User: A proline in a target loop, between an arginine and a tyrosine, marks this site on a helix-hairpin-helix domain-containing protein from Methylobacteriaceae.

The target: MTPLAESPPLNADRSETQQASDNSGPAAVSVVDLNTASVAELNGLKGGGMIGRAIAQRRPYASVDQLLSKRVLSRSTYERIKNQVTVR

The starting nanobody, numbered sequentially: EVQLVESGGGLVQPGGSLRLSCTASGMNFENYIMGWYRQAPGNQRELAATISDDGNTAYADSVKGRFTISRDKNTVYLQMNSLKPEDTAVYYCHLVEYSKYRRRRDYWGQGTQVTVSS

How do they meet?

Expert: Every structure and binding verdict here comes from computation, not experiment. The binder's CDR2 lies along target Pro60, Tyr61 and Ala62, reaching Gln66 and Lys70. Its CDR3 meets target Thr36 and the terminal Arg88.

User: Take binder asparagine 56 to aspartate, alanine 58 to glycine and tyrosine 59 to glutamate. Asn56 grazes target Arg59 and Pro60, Ala58 rests on Pro60 through Ala62, and Tyr59 has a backbone hydrogen bond with Gln66. Is affinity gained or lost?

Expert: It is predicted to be lost. No reliable pose emerges, and the blame cannot be divided.

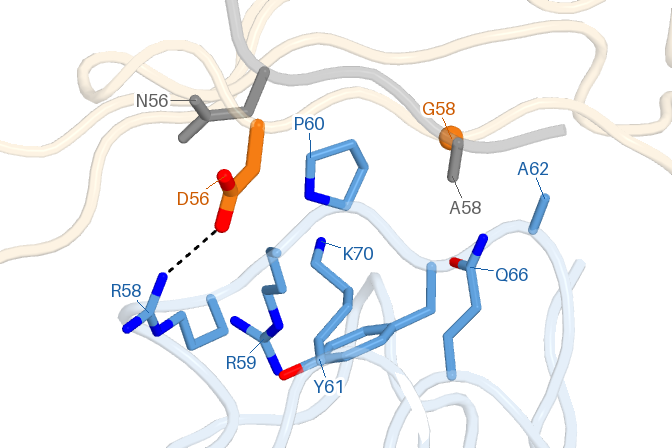
Alanine 58 to glycine and asparagine 56 to aspartate near target Pro60, with old side chains gray, new ones orange and target residues blue. Throughout, dashed lines are the polar contacts of just the one model drawn; the text goes by what most predictions agree on, which may be fewer bonds.

User: Does binding survive asparagine 56 to aspartate alone?

Expert: No, predicted binding weakens, with no dependable pose. An acid might seem suited to target Arg59, so the contacts offer no explanation.

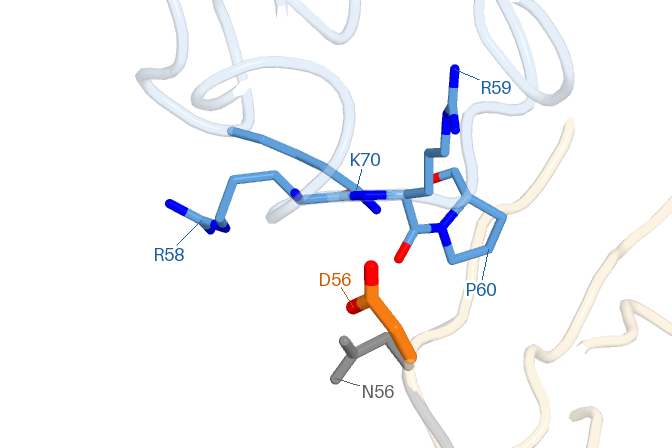
Asparagine 56 to aspartate, overlaid on the earlier pose near target Arg59 and Pro60.

User: Rate threonine 50 to proline, threonine 57 to tryptophan and arginine 104 to serine. Thr50 contacts target Pro60, and Thr57 has a backbone hydrogen bond with Lys70. Arg104 forms a salt bridge with Asp33, hydrogen-bonds to Thr36 and lies against Arg88.

Expert: Most likely beneficial, so this becomes the working design. The pose shifts: Pro50 sits on target Pro60, Trp57 brushes Pro60 and Lys70, and Ser104 touches Thr36 and hydrogen-bonds to Arg88. Binder Leu47 leaves target Ala62, and binder Ala58 leaves Pro60. Relieving repulsion between the arginines may help, but no replacement is isolated.

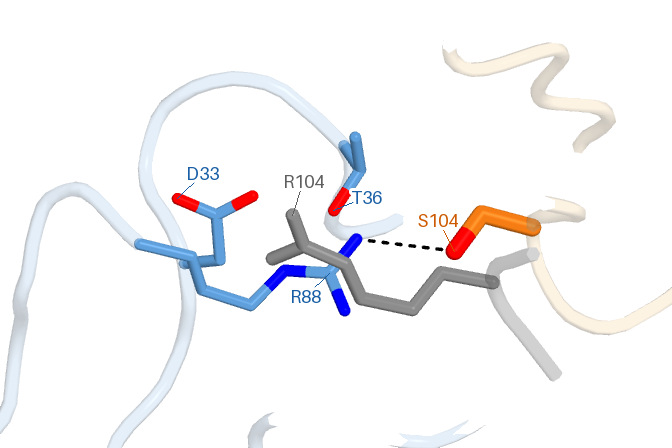
Arginine 104 to serine, with target Asp33, Thr36 and Arg88.

User: Binder Asp106 now forms a salt bridge with target Arg88. Does aspartate 106 to glutamate raise or lower affinity?

Expert: Predicted affinity drops sharply, and the pose becomes uncertain. The charge is unchanged, so the extra length may fit poorly.

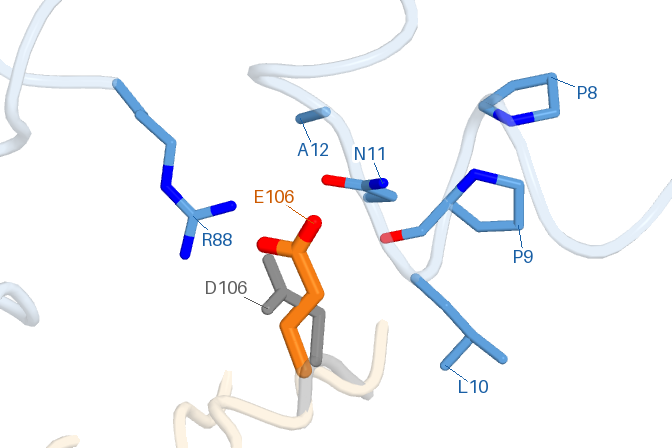
Aspartate 106 to glutamate, overlaid on the earlier pose near target Arg88.

User: Does binding withstand alanine 58 to asparagine, valine 96 to isoleucine and serine 104 to phenylalanine? Ala58 contacts target Tyr61 and Ala62, Val96 and Ser104 touch Thr36, and Ser104 also bonds to Arg88.

Expert: No, modelled binding weakens greatly, with no trustworthy placement. Every side chain grows, so crowding is plausible, though the culprit is unknown.

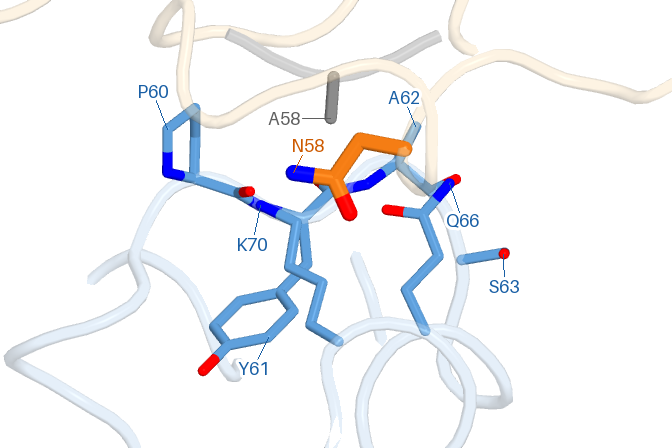
Alanine 58 to asparagine, overlaid on the earlier pose near target Tyr61 and Ala62.

User: How do proline 50 to alanine, alanine 58 to leucine and arginine 103 to serine rate? Pro50 and Ala58 sit on the target's Pro60 loop, while Arg103 has no lasting contact.

Expert: Very harmful, most likely. The prediction settles on no pose. Disturbed packing on that loop could be responsible, but the effects are inseparable.

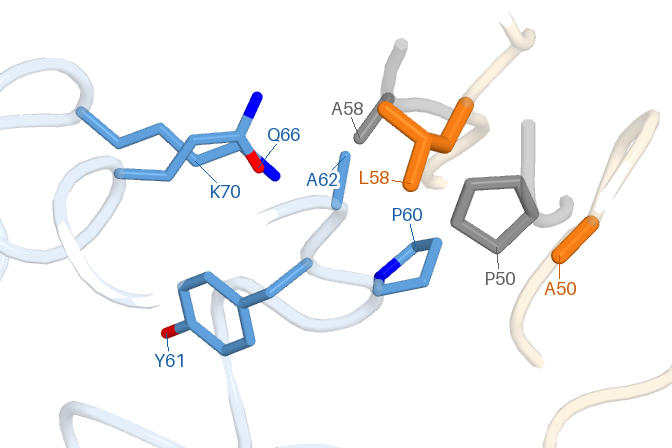
Alanine 58 to leucine and proline 50 to alanine, with target Pro60, Tyr61 and Ala62.

User: Asn56 still skims target Arg59 and Pro60. Does asparagine 56 to aspartate gain affinity in this working design?

Expert: It loses a great deal of predicted affinity. No convincing pose appears to show why.

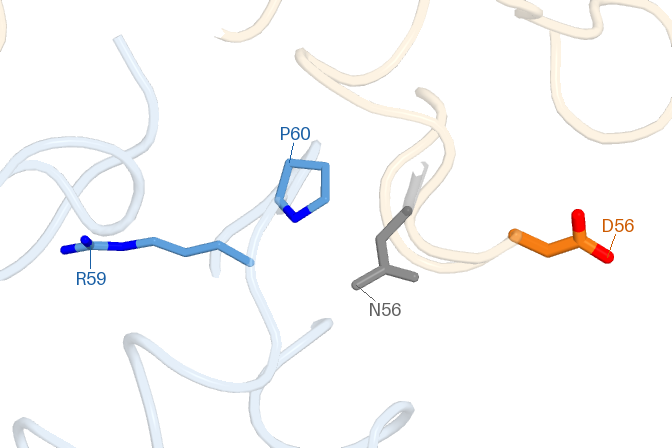
Asparagine 56 to aspartate, overlaid on the earlier pose beside target Arg59 and Pro60.

User: Does binding survive tyrosine 59 to isoleucine, tyrosine 98 to glutamine and aspartate 106 to glutamine? The old residues meet target Gln66, Thr36 and Arg88, respectively.

Expert: No, it is expected to weaken severely, and the binder's position is unresolved. Two aromatic rings and a charge go together, so no one loss can be blamed.

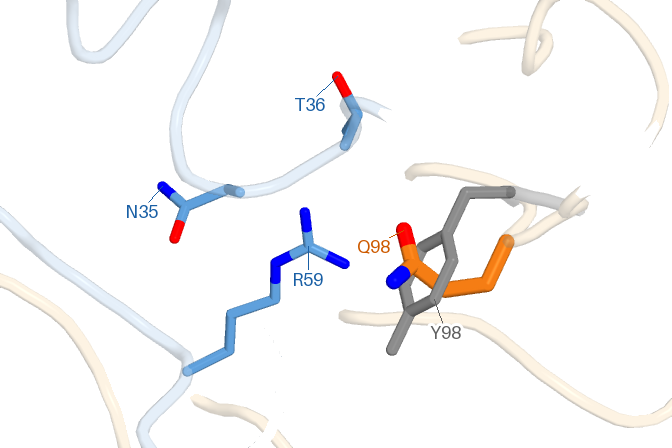
Tyrosine 98 to glutamine, overlaid on the earlier pose near target Asn35, Thr36 and Arg59.

User: Rate serine 52 to threonine. Ser52 only brushes target Arg59 and Pro60.

Expert: Neutral, most likely, and it is not kept. Thr52 rests on target Pro60, and binder Ala58 regains contact there. The added methyl apparently fits but contributes little.

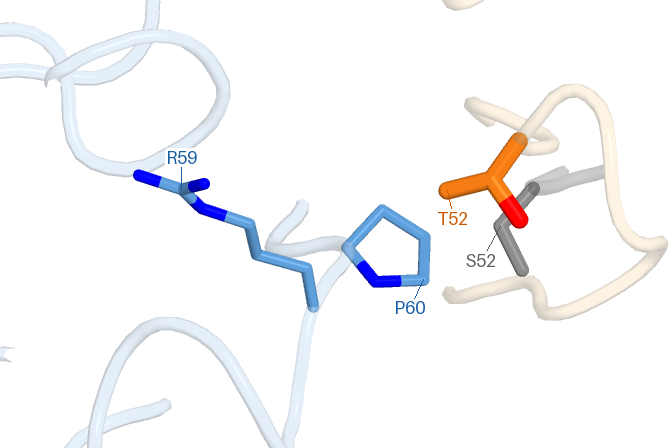
Serine 52 to threonine, with target Arg59 and Pro60.

User: Binder Arg102 has no consistent target contact. What does arginine 102 to glycine do to affinity?

Expert: Predicted affinity rises, making this the working design. Gly102 lightly touches target Thr36, Ser38 and Glu41. Less bulk or more backbone freedom may let CDR3 settle closer.

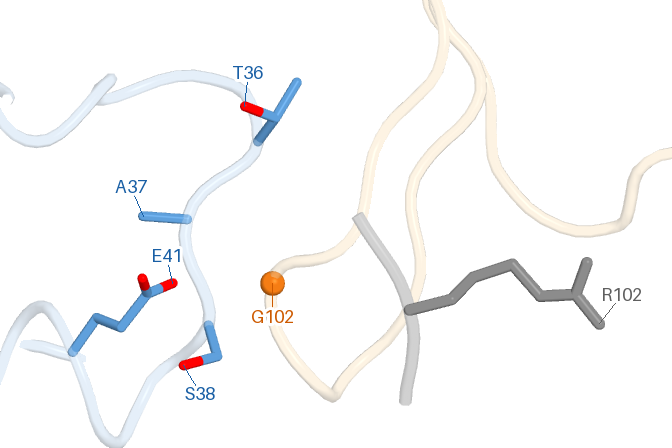
Arginine 102 to glycine near target Thr36, Ser38 and Glu41, with the old binder overlaid on the new pose.

User: With Gly102 in place, does binding tolerate asparagine 56 to aspartate, at the edge of target Arg59 and Pro60?

Expert: No, computed binding falls steeply. The pose shifts, yet Asp56 grazes the same residues, forming no salt bridge. Perhaps its charge is costly to shield from water there.

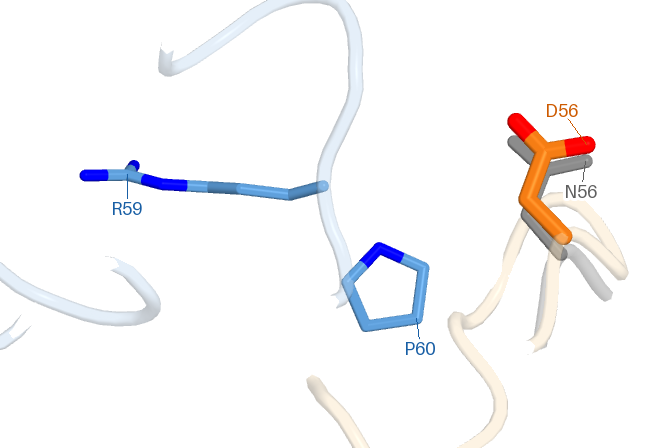
Asparagine 56 to aspartate, with target Arg59 and Pro60.

User: Tyr98 lies against target Thr36. How does tyrosine 98 to leucine rate?

Expert: Most likely beneficial, and it joins the working design. Leu98 keeps the Thr36 contact, binder Trp57 gains a backbone hydrogen bond with target Lys70, and binder Asp106 loses its salt bridge to Arg88. A more compact hydrophobic group may seat the binder better, and that bridge appears dispensable.

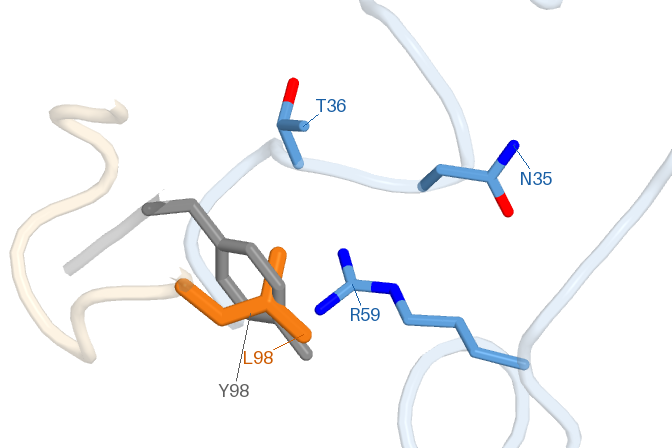
Tyrosine 98 to leucine, with target Asn35, Thr36 and Arg59.

User: Does serine 99 to proline gain or lose affinity? Ser99 has no stable target contact.

Expert: Neither: predicted affinity holds, and Ser99 stays. Proline also remains clear of the target, and CDR3 seems to accept its rigidity.

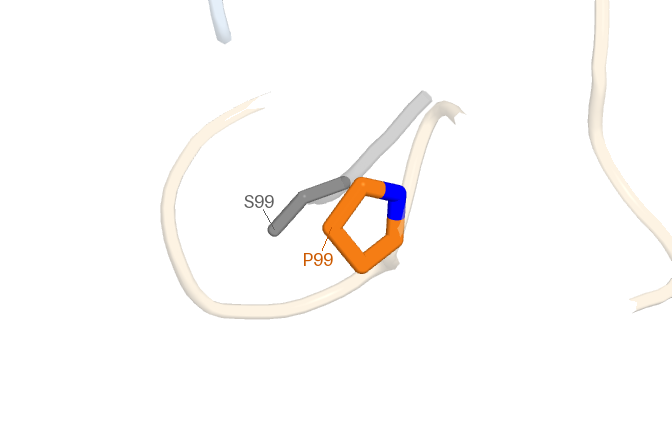
Serine 99 to proline, with no target residue close enough to draw.

User: Does binding survive tyrosine 107 to phenylalanine, also away from the interface?

Expert: Yes, it is predicted to remain intact, though the replacement is not adopted. Neither ring engages the target, so the hydroxyl probably matters little.

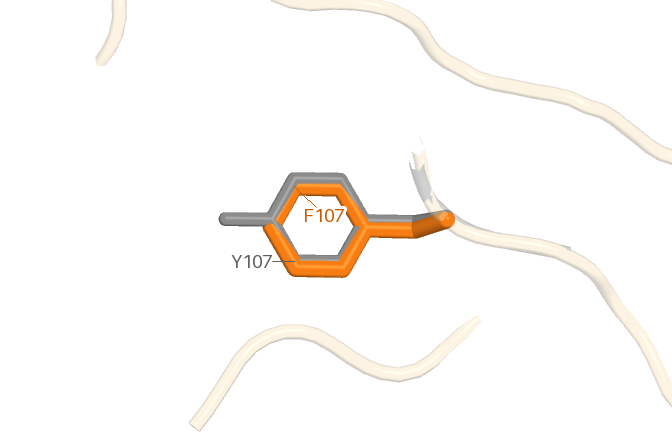
Tyrosine 107 to phenylalanine, with the old binder overlaid on the new pose and no target residue nearby.

User: Rate aspartate 54 to glycine, at a CDR2 position without steady target contact.

Expert: Most likely neutral, so the working design stands. The pose moves, but Gly54 likewise makes no lasting contact, suggesting the acid contributes little.

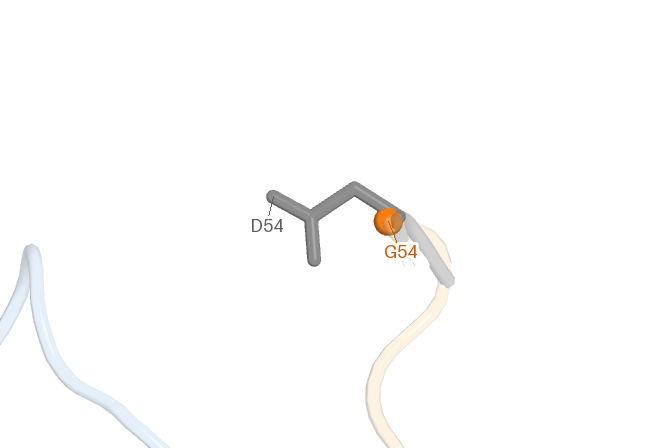
Aspartate 54 to glycine, with the old binder overlaid on the new pose and no target residue nearby.

User: Ala58 nestles against target Tyr61 and Ala62. Does alanine 58 to isoleucine add or cost affinity?

Expert: It costs a great deal of predicted affinity, leaving no credible pose. There is probably too little room for a branched side chain.

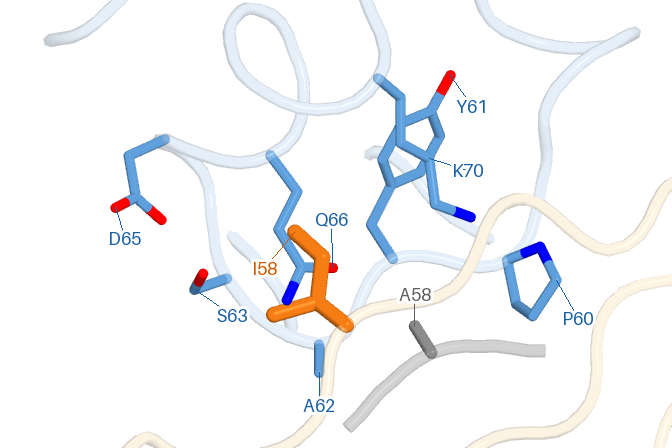
Alanine 58 to isoleucine, overlaid on the earlier pose near target Tyr61 and Ala62.

User: Does binding survive alanine 58 to valine, against those same residues?

Expert: No, modelled binding is far weaker, again without a secure pose. Even valine seems too bulky where the binder lies so close to the loop.

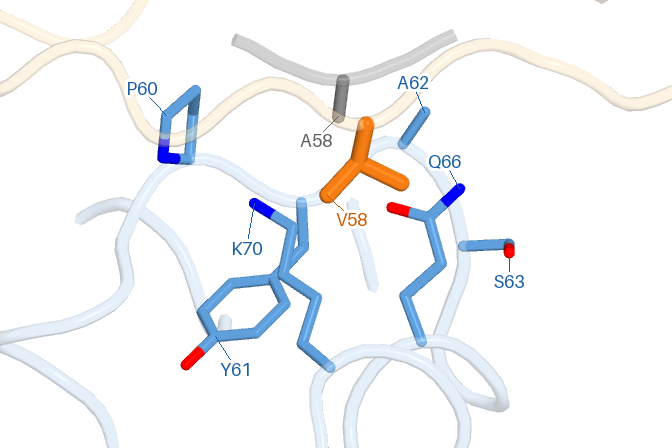
Alanine 58 to valine, overlaid on the earlier pose near target Tyr61 and Ala62.

User: Rate isoleucine 33 to glutamine, asparagine 56 to serine and tyrosine 101 to glutamine. Ile33 contacts target Asn35 and Pro60, Asn56 skims Gln57, Arg59 and Pro60, and Tyr101 grazes Ser38.

Expert: Very harmful, most likely, with no clear docking position. Losing Ile33's hydrophobic packing is a possible cause, but the other replacements may contribute.

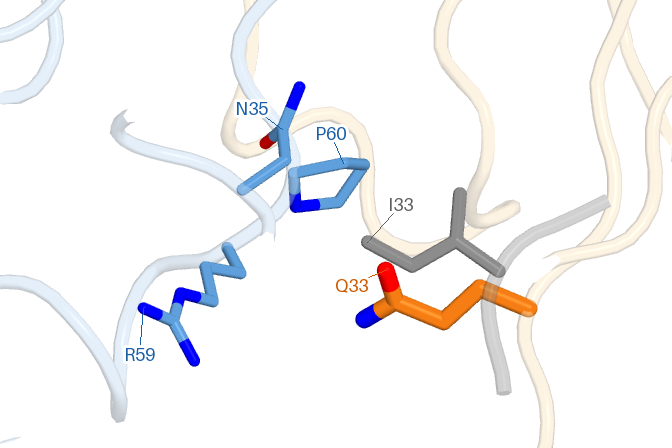
Isoleucine 33 to glutamine, overlaid on the earlier pose near target Asn35, Arg59 and Pro60.

User: Leu98 rests on target Thr36. Is affinity gained or lost with leucine 98 to glycine?

Expert: Much is predicted to be lost. Gly98 makes no steady contact, the pose shifts, and binder Trp57 loses its bond to target Lys70. Some bulk against Thr36 apparently helps position the whole binder.

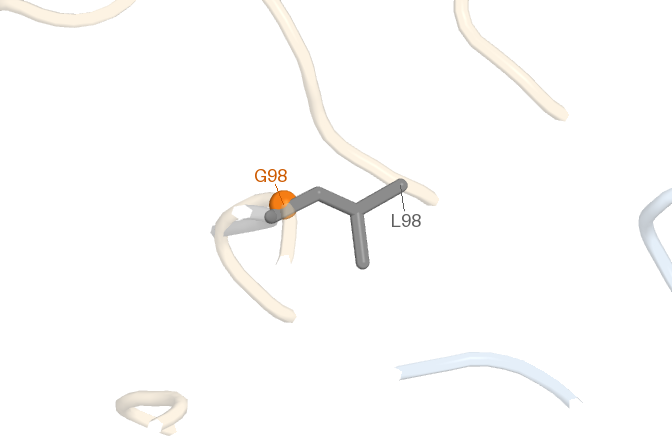
Leucine 98 to glycine, with the old binder overlaid on the new pose and no target residue nearby.

User: Which design is best overall?

Expert: The working design with Pro50, Trp57, Leu98, Gly102 and Ser104. Its predicted binding is far better than the starting nanobody's, and its interface is modelled with confidence.

Its sequence: EVQLVESGGGLVQPGGSLRLSCTASGMNFENYIMGWYRQAPGNQRELAAPISDDGNWAYADSVKGRFTISRDKNTVYLQMNSLKPEDTAVYYCHLVELSKYGRSRDYWGQGTQVTVSS

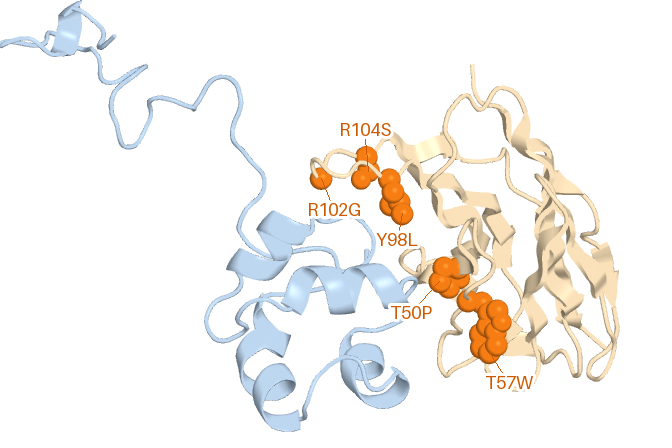
The whole final complex, with the target pale blue, the binder pale orange and side chains that differ from the start as orange spheres.

User: What does this target want from a binder?

Expert: The predictions favor compact, largely hydrophobic packing on two target loops. Binder Ile33 and Pro50 cover target Pro60, and a small Ala58 fits against Tyr61 and Ala62. Binder Val96 and Leu98 meet target Thr36, with leucine preferred to tyrosine or glycine at 98.

Backbone hydrogen bonds link binder Trp57 to target Lys70, Tyr59 to Gln66, and binder Tyr37 to Arg88. Glycine is favored over arginine at binder position 102, while Pro50, Trp57 and Ser104 are supported only as a group.

The predictions argue against aspartate at binder position 56, branched side chains at 58, glycine at 98 and glutamate at 106. The replacements tried at 52, 54, 99 and 107 make little computed difference.